A tryptophan, flanked by glutamates on a β-sheet, is the landmark of this site on a PaaI family thioesterase from Alphaproteobacteria. The binder is a nanobody, and both chains are numbered sequentially, not by an antibody scheme. Every structure and binding effect described here is computed rather than measured.

Target: MTTDVLADHPEGTLLHTMGHRRTIRFDEETGHVLLEFEAKASQCHSGNIVQGGFVTGWIDSAMAHAIIAKTGGTLIPLSLDIKIAFYAAAHPGIVRAEGWIERLGKRTAFVEGQLTDVDGTIIAKGMSTVRLVPAPDQRP

Starting nanobody: QVQLVESGGGLVRTGGSLRLSCAASGSGVRIALAKWYRQAPGLQREWIATIYLIGEIAYASSVEGRFTGSRENEETVYLYLNNLEPEDTAVYYCEVSVPSSFDNYWGQGTQVTVSS

Predicted starting complex, target first:
């Protein structure tokens, strides 16, 4: 039996596409998540190096889920910007994306994140400003 | 400016314990990720533990079960070294990442010496 809290969410299908393996931490009190993904060879360009867009996507997913955790999914974060600094190449294997809320306002939040390999080597750091909008009434 | 200080090293007998500390200081400083390494003379630096901002900890297999990391607060992390062996003799370093900074910071290291 899985205890992965994200397995039952509508975004679980998107998370699966991104290579989500498990949710290591999902802290609803603070809005803080640690997600584990598998980086696949199919996500690499030449040189067995993961394309930066996937690296960005993993960090963005963690930052967005920090908002979802904090608000119980009642607010949807819409990214206004995403800034990423790349420190090391990502390779196929396990990566961990951590996302947290730096500042939570009424209509706007500032979120931050980071991506590491299993040994904690820093691959990238991210920050984003998000607009907070009510979740749709209807779910698929 | 972020400044980083390791402390808590020393001389202990085999089977002893130490607590290493890694403390960051500076305006608005916050440790987003801390990694503990060690380096014995003539050897390559060895990763031993990573402490995430949320408090989750990953360990190298060589120290799992004997060493325990912890986060005291956003500015200070610890590494508890238990059941020490002479092979654990090394300089222990922490490397930290801070939010919204492109820089990583290293401390000067703290010496751990385990005598038989």

The nanobody's CDR1 and CDR2 meet around that tryptophan, the target's Trp100, while CDR3 reaches toward the target's Lys125 and Tyr87. All mutations are in the nanobody, and each mutant is built from and compared with the current lead, initially the starting design.

## Mutant 1: L33Y

Leu33 in CDR1 packs against the target's Gln114, Thr116 and Ile122. With tyrosine there, predicted affinity falls sharply. No reliable binding mode emerges, perhaps because the rigid ring needs more room than leucine.

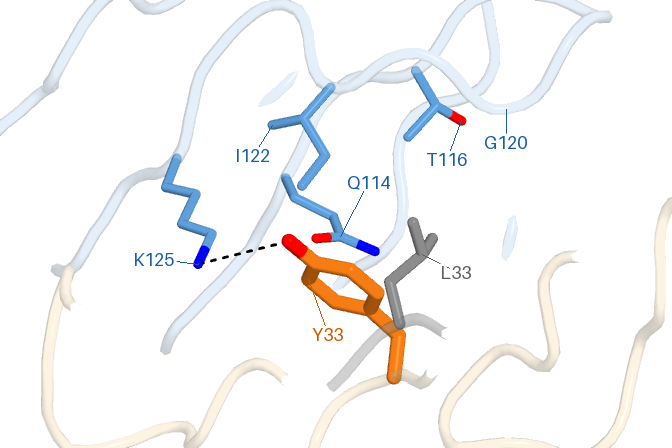
L33Y near the target's Gln114, Thr116 and Ile122, with the old side chain gray, the new one orange and target residues blue. Only one of the repeated predictions is pictured each time, with dashes for its possible hydrogen bonds; the text counts only contacts that most of the models share.

## Mutant 2: S97A

Ser97 in CDR3 only grazes the target's Gln114, Ile122 and Lys125. The alanine mutant underperforms in silico. Binder residues Lys35 and Asn104 lose hydrogen bonds, although Arg30 gains a salt bridge and Val98 a backbone bond. The serine hydroxyl may help position the loop.

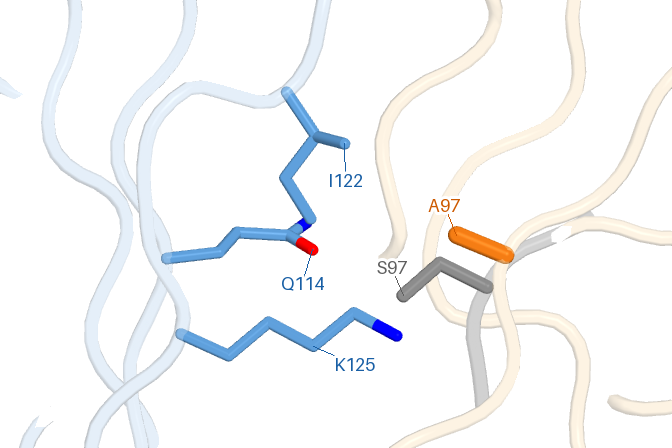
S97A beside the target's Gln114, Ile122 and Lys125.

## Mutant 3: S101I

Ser101 in CDR3 hydrogen-bonds through its backbone to the target's Lys125. Predicted binding is essentially unchanged by isoleucine. The backbone now bonds to the target's Tyr87 instead, suggesting that the side chain matters little.

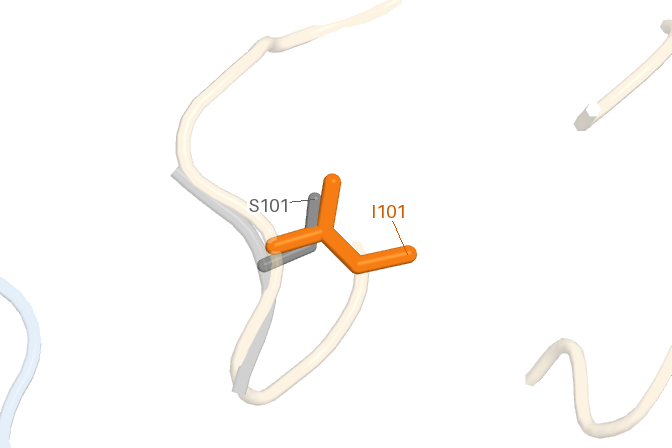
S101I, with no target residue near enough to be drawn.

## Mutant 4: R30K+Y52F

Arg30 in CDR1 forms a salt bridge with the target's Glu102; Tyr52 in CDR2 rests on the target's Leu34 and Glu98 and hydrogen-bonds to Thr116. The pair is predicted to be severely damaging, and the complex cannot be modelled with confidence. Losing the hydroxyl, shortening the cation, or both could be responsible.

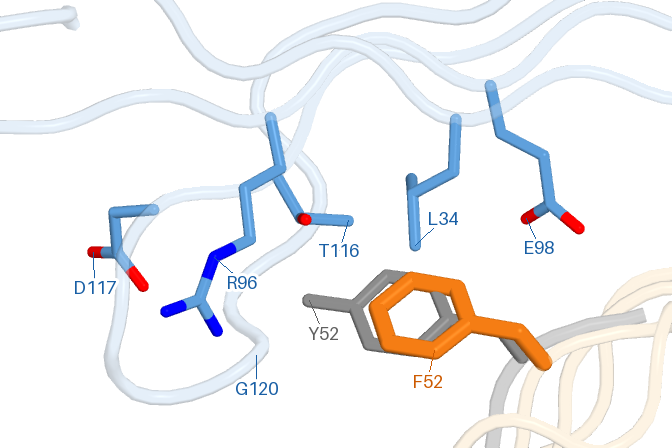
Y52F among the target's Leu34, Glu98 and Thr116.

## Mutant 5: Y52H

Here Tyr52 alone, with its packing and its bond to the target's Thr116, gives way to histidine. Predicted binding is greatly reduced, with no dependable pose. The smaller ring can form hydrogen bonds but probably lacks the reach.

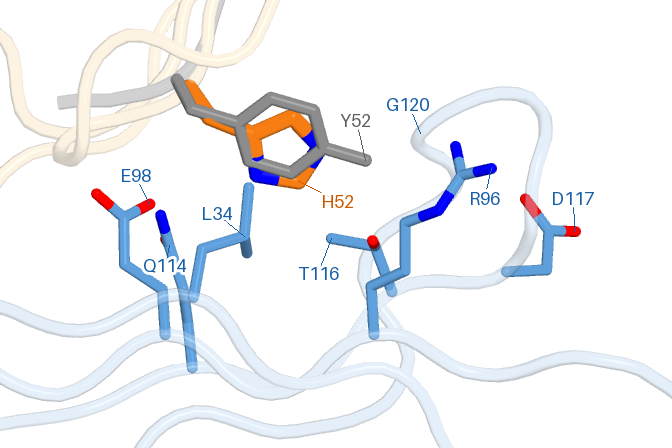
Y52H, laid onto the earlier pose, with the target's Leu34, Glu98 and Thr116.

## Mutant 6: Y52R

Arginine now replaces the same tyrosine, next to the target's Glu98. Despite the complementary charge, this is predicted to diminish binding drastically, and no convincing complex forms. The position appears to need both a flat ring and a well-placed hydroxyl.

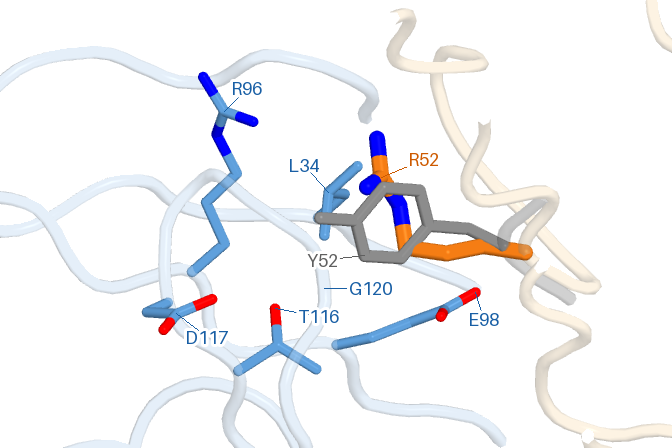
Y52R near the target's Leu34, Arg96, Glu98 and Thr116.

## Mutant 7: S97R+D103Q

In CDR3, Ser97 lies close to the target's Lys125, and the backbone of Asp103 bonds to it. Predicted affinity falls steeply for the double mutant, leaving its placement uncertain. Adding a bulky cation and removing an anion beside a lysine could each be costly.

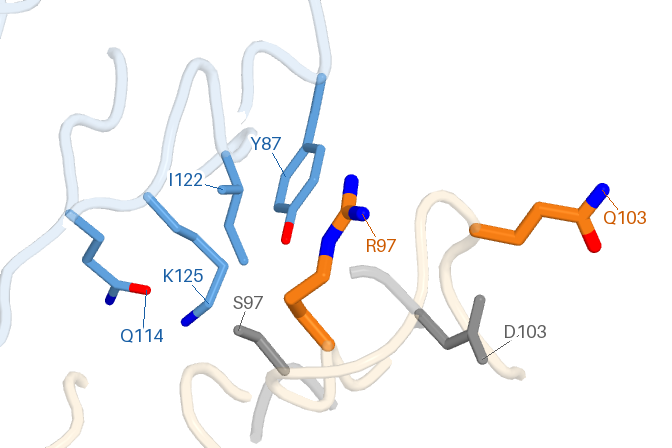
S97R+D103Q with the target's Tyr87, Gln114, Ile122 and Lys125.

## Mutant 8: L53K

Leu53 in CDR2 lies against the target's His32 and Trp100, its backbone bonded to Glu98. Lysine outperforms it in silico, and this mutant becomes the current lead. Those contacts persist, while the binder's Ser97 packs against the target's Ile122 and its Val98 backbone bonds to Lys125. Lysine's hydrocarbon stem can cover the rings, and its charge may suit the nearby glutamate, though no salt bridge appears.

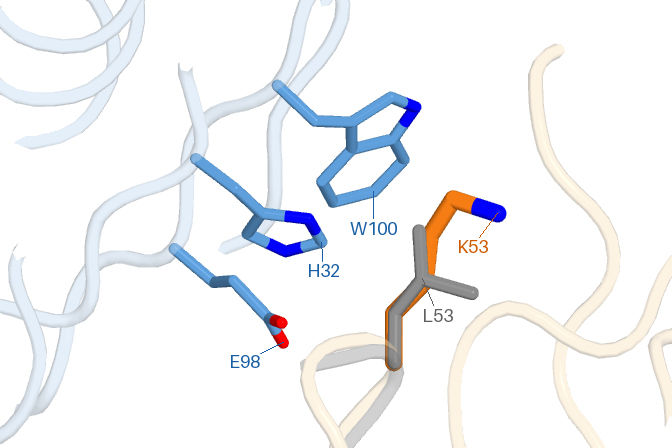
L53K with the target's His32, Glu98 and Trp100.

## Mutant 9: K53S

Serine replaces the new Lys53, which covers the target's His32 and Trp100. The change is predicted to be highly damaging and yields no trustworthy pose. Since uncharged leucine does support a complex, lost nonpolar length is the likelier cause.

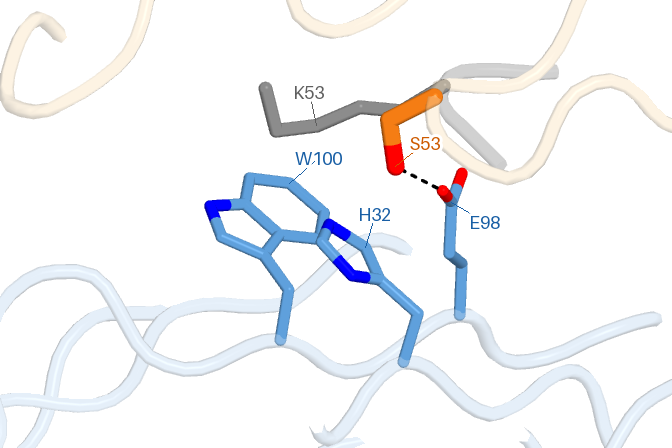
K53S beside the target's His32, Glu98 and Trp100.

## Mutant 10: S101R+F102S

Both CDR3 residues bond through their backbones to the target's Tyr87; Ser101 also bonds to Lys125, and Phe102 touches Ala85. The pair is predicted to be tolerated, without gain, so the current lead stands. The backbone bonds survive, although the Ala85 packing and the bond from the binder's Lys35 to the target's Gly120 disappear. At this stage the loop tip seems to hold mainly through its main chain.

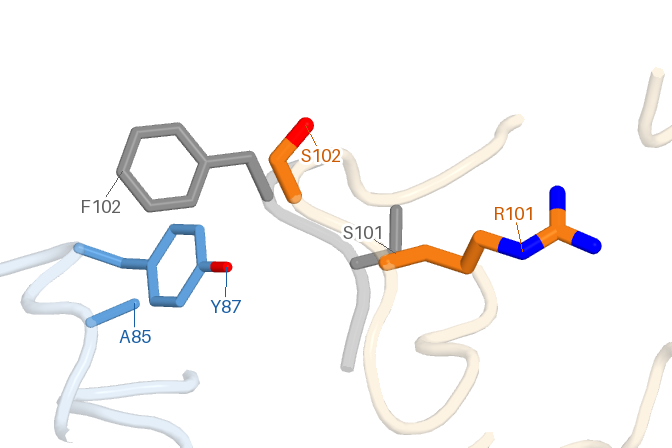
S101R+F102S near the target's Ala85 and Tyr87.

## Mutant 11: S100G

Ser100 in CDR3 makes no lasting contact with the target. Glycine is predicted to boost binding greatly and is carried forward. Its backbone bonds to the target's Glu112, and the binder's Ser97 now bonds to Gln114 and packs against Lys125, while Ala32, Leu33 and Trp47 each give up a contact. Glycine's conformational freedom probably lets the loop settle closer to the sheet.

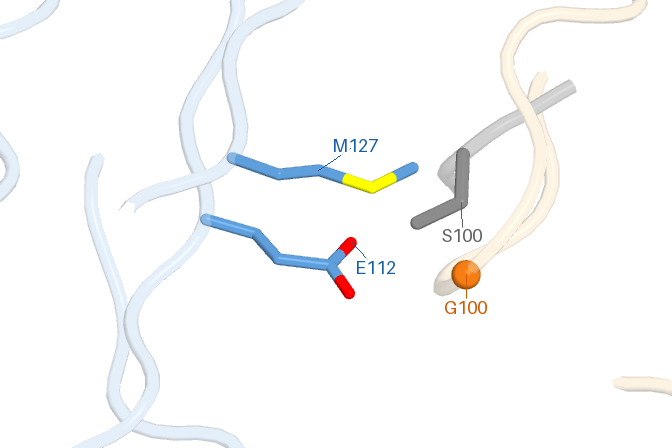
S100G with the target's Glu112 and Met127.

## Mutant 12: I54L

Ile54 in CDR2 packs against the target's Arg25 and His32, with a backbone bond to Glu98. Its isomer leucine underperforms badly in silico. Yet it keeps those contacts and adds packing on the target's Val33 and Glu98, so contacts do not explain the loss. Isoleucine's β-branch may help shape the loop.

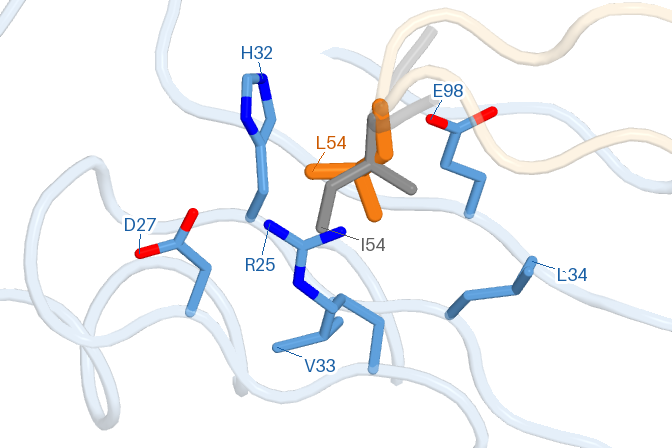
I54L among the target's Arg25, His32, Val33 and Glu98.

## Mutant 13: L33W

In the current lead, Leu33 touches the target's Gln114 and Ile122. Tryptophan leaves predicted binding much reduced. It retains both contacts and hydrogen-bonds to Gln114, but the binder's Ser97 loses its own bond to that residue. As with tyrosine, crowding is plausible.

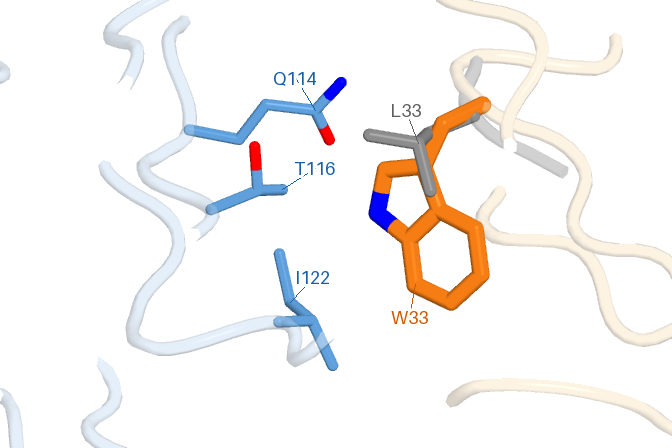
W33 of the L33W mutant with the target's Gln114, Thr116 and Ile122.

## Mutant 14: F102Y

Phe102 now spreads over the target's Lys83, Ile84, Ala85, Lys125 and Met127, with its backbone bonded to Tyr87. Predicted affinity falls with tyrosine. The ring touches only Ala85 and Tyr87, the backbone bond goes, and the binder's Ser97 loses its grip. In this loop, the added hydroxyl apparently displaces the ring.

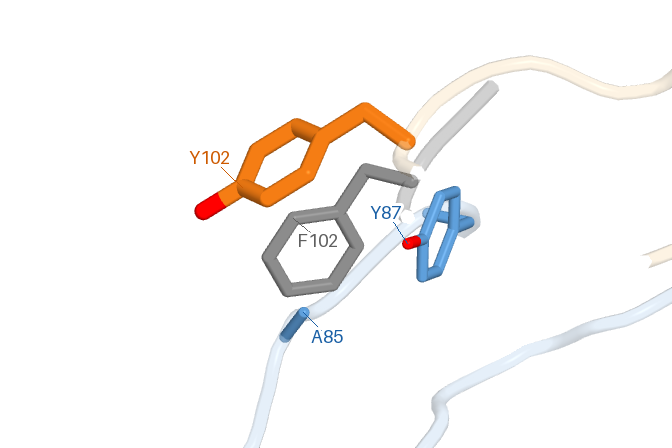
F102Y near the target's Ala85 and Tyr87, with the old binder laid onto the new pose.

## Mutant 15: L33H

Histidine replaces Leu33 against the target's Gln114 and Ile122. It is predicted to diminish binding, though less than tryptophan. Both contacts remain and the target's Thr116 joins them, so the cause is not obvious. All three rings tried here suggest a preference for a compact aliphatic group.

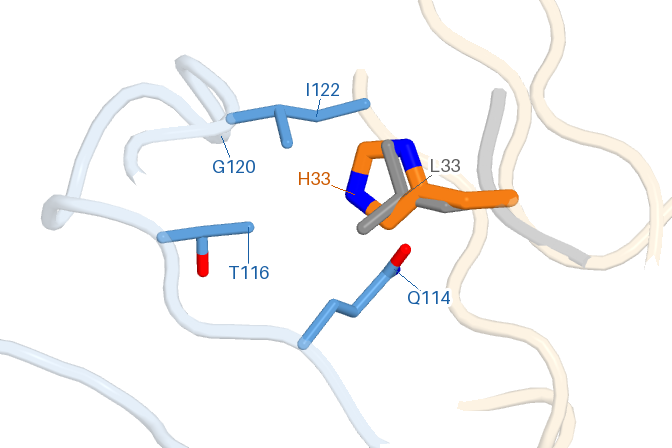
L33H with the target's Gln114, Thr116 and Ile122.

## Mutant 16: P99A+F102Y

Pro99 in CDR3 just brushes the target's Glu102 and Glu112, while Phe102 covers the patch around Ala85. Together the mutations are predicted to be advantageous, and both are kept. Tyr102 now packs on the target's Lys83, Ala85, Lys125 and Met127, retains the backbone bond to Tyr87 and adds a bond to the Lys83 backbone. Because F102Y alone lowers predicted affinity, removing the rigid proline probably lets the tyrosine seat itself. P99A is never tested alone.

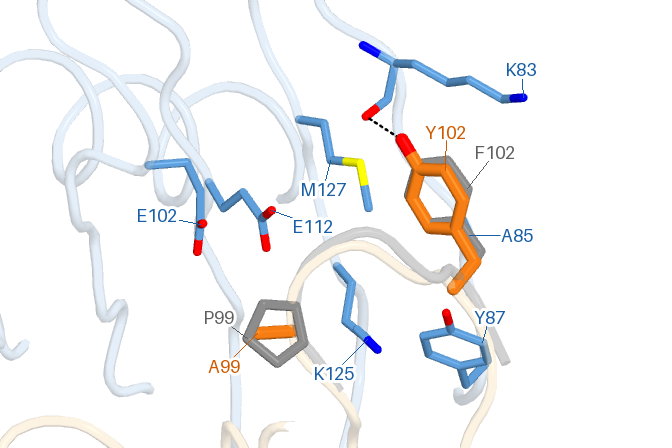
P99A+F102Y with the target's Lys83, Ala85, Tyr87, Glu112, Lys125 and Met127.

## What the target wants

The best design overall carries L53K+P99A+S100G+F102Y, and its predicted binding is greatly improved over the start.

Final nanobody: QVQLVESGGGLVRTGGSLRLSCAASGSGVRIALAKWYRQAPGLQREWIATIYKIGEIAYASSVEGRFTGSRENEETVYLYLNNLEPEDTAVYYCEVSVAGSYDNYWGQGTQVTVSS

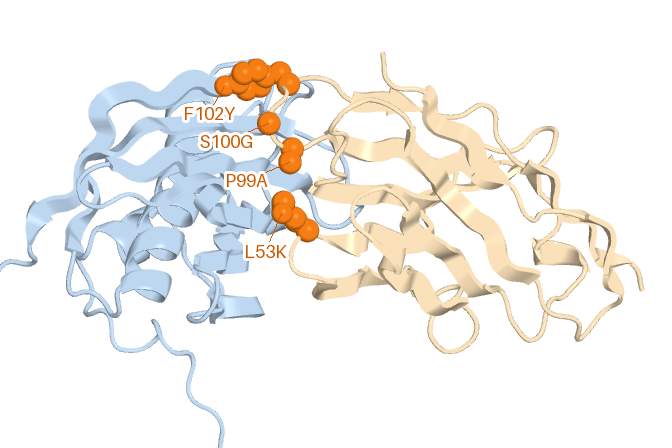
The final complex, with the target pale blue, the nanobody pale orange and mutated side chains as orange spheres.

The predictions favor a closely fitted CDR1 and CDR2: Leu33 against the target's Gln114 and Ile122, Tyr52 reaching Thr116, a long side chain at 53, preferably lysine, over His32 and Trp100, and β-branched Ile54 beside Arg25. The binder's Arg30 and Glu56 supply salt bridges to the target's Glu102 and Arg25, though neither is tested alone.

In CDR3 they favor small residues that let the backbone bond to the sheet: Ser97, Gly100, and Ala99 paired with Tyr102 over the target's Ala85 and Met127. Position 101 appears permissive. They disfavor rings at 33, replacing Tyr52, a short side chain at 53, leucine at 54, alanine at 97, and Tyr102 while Pro99 remains.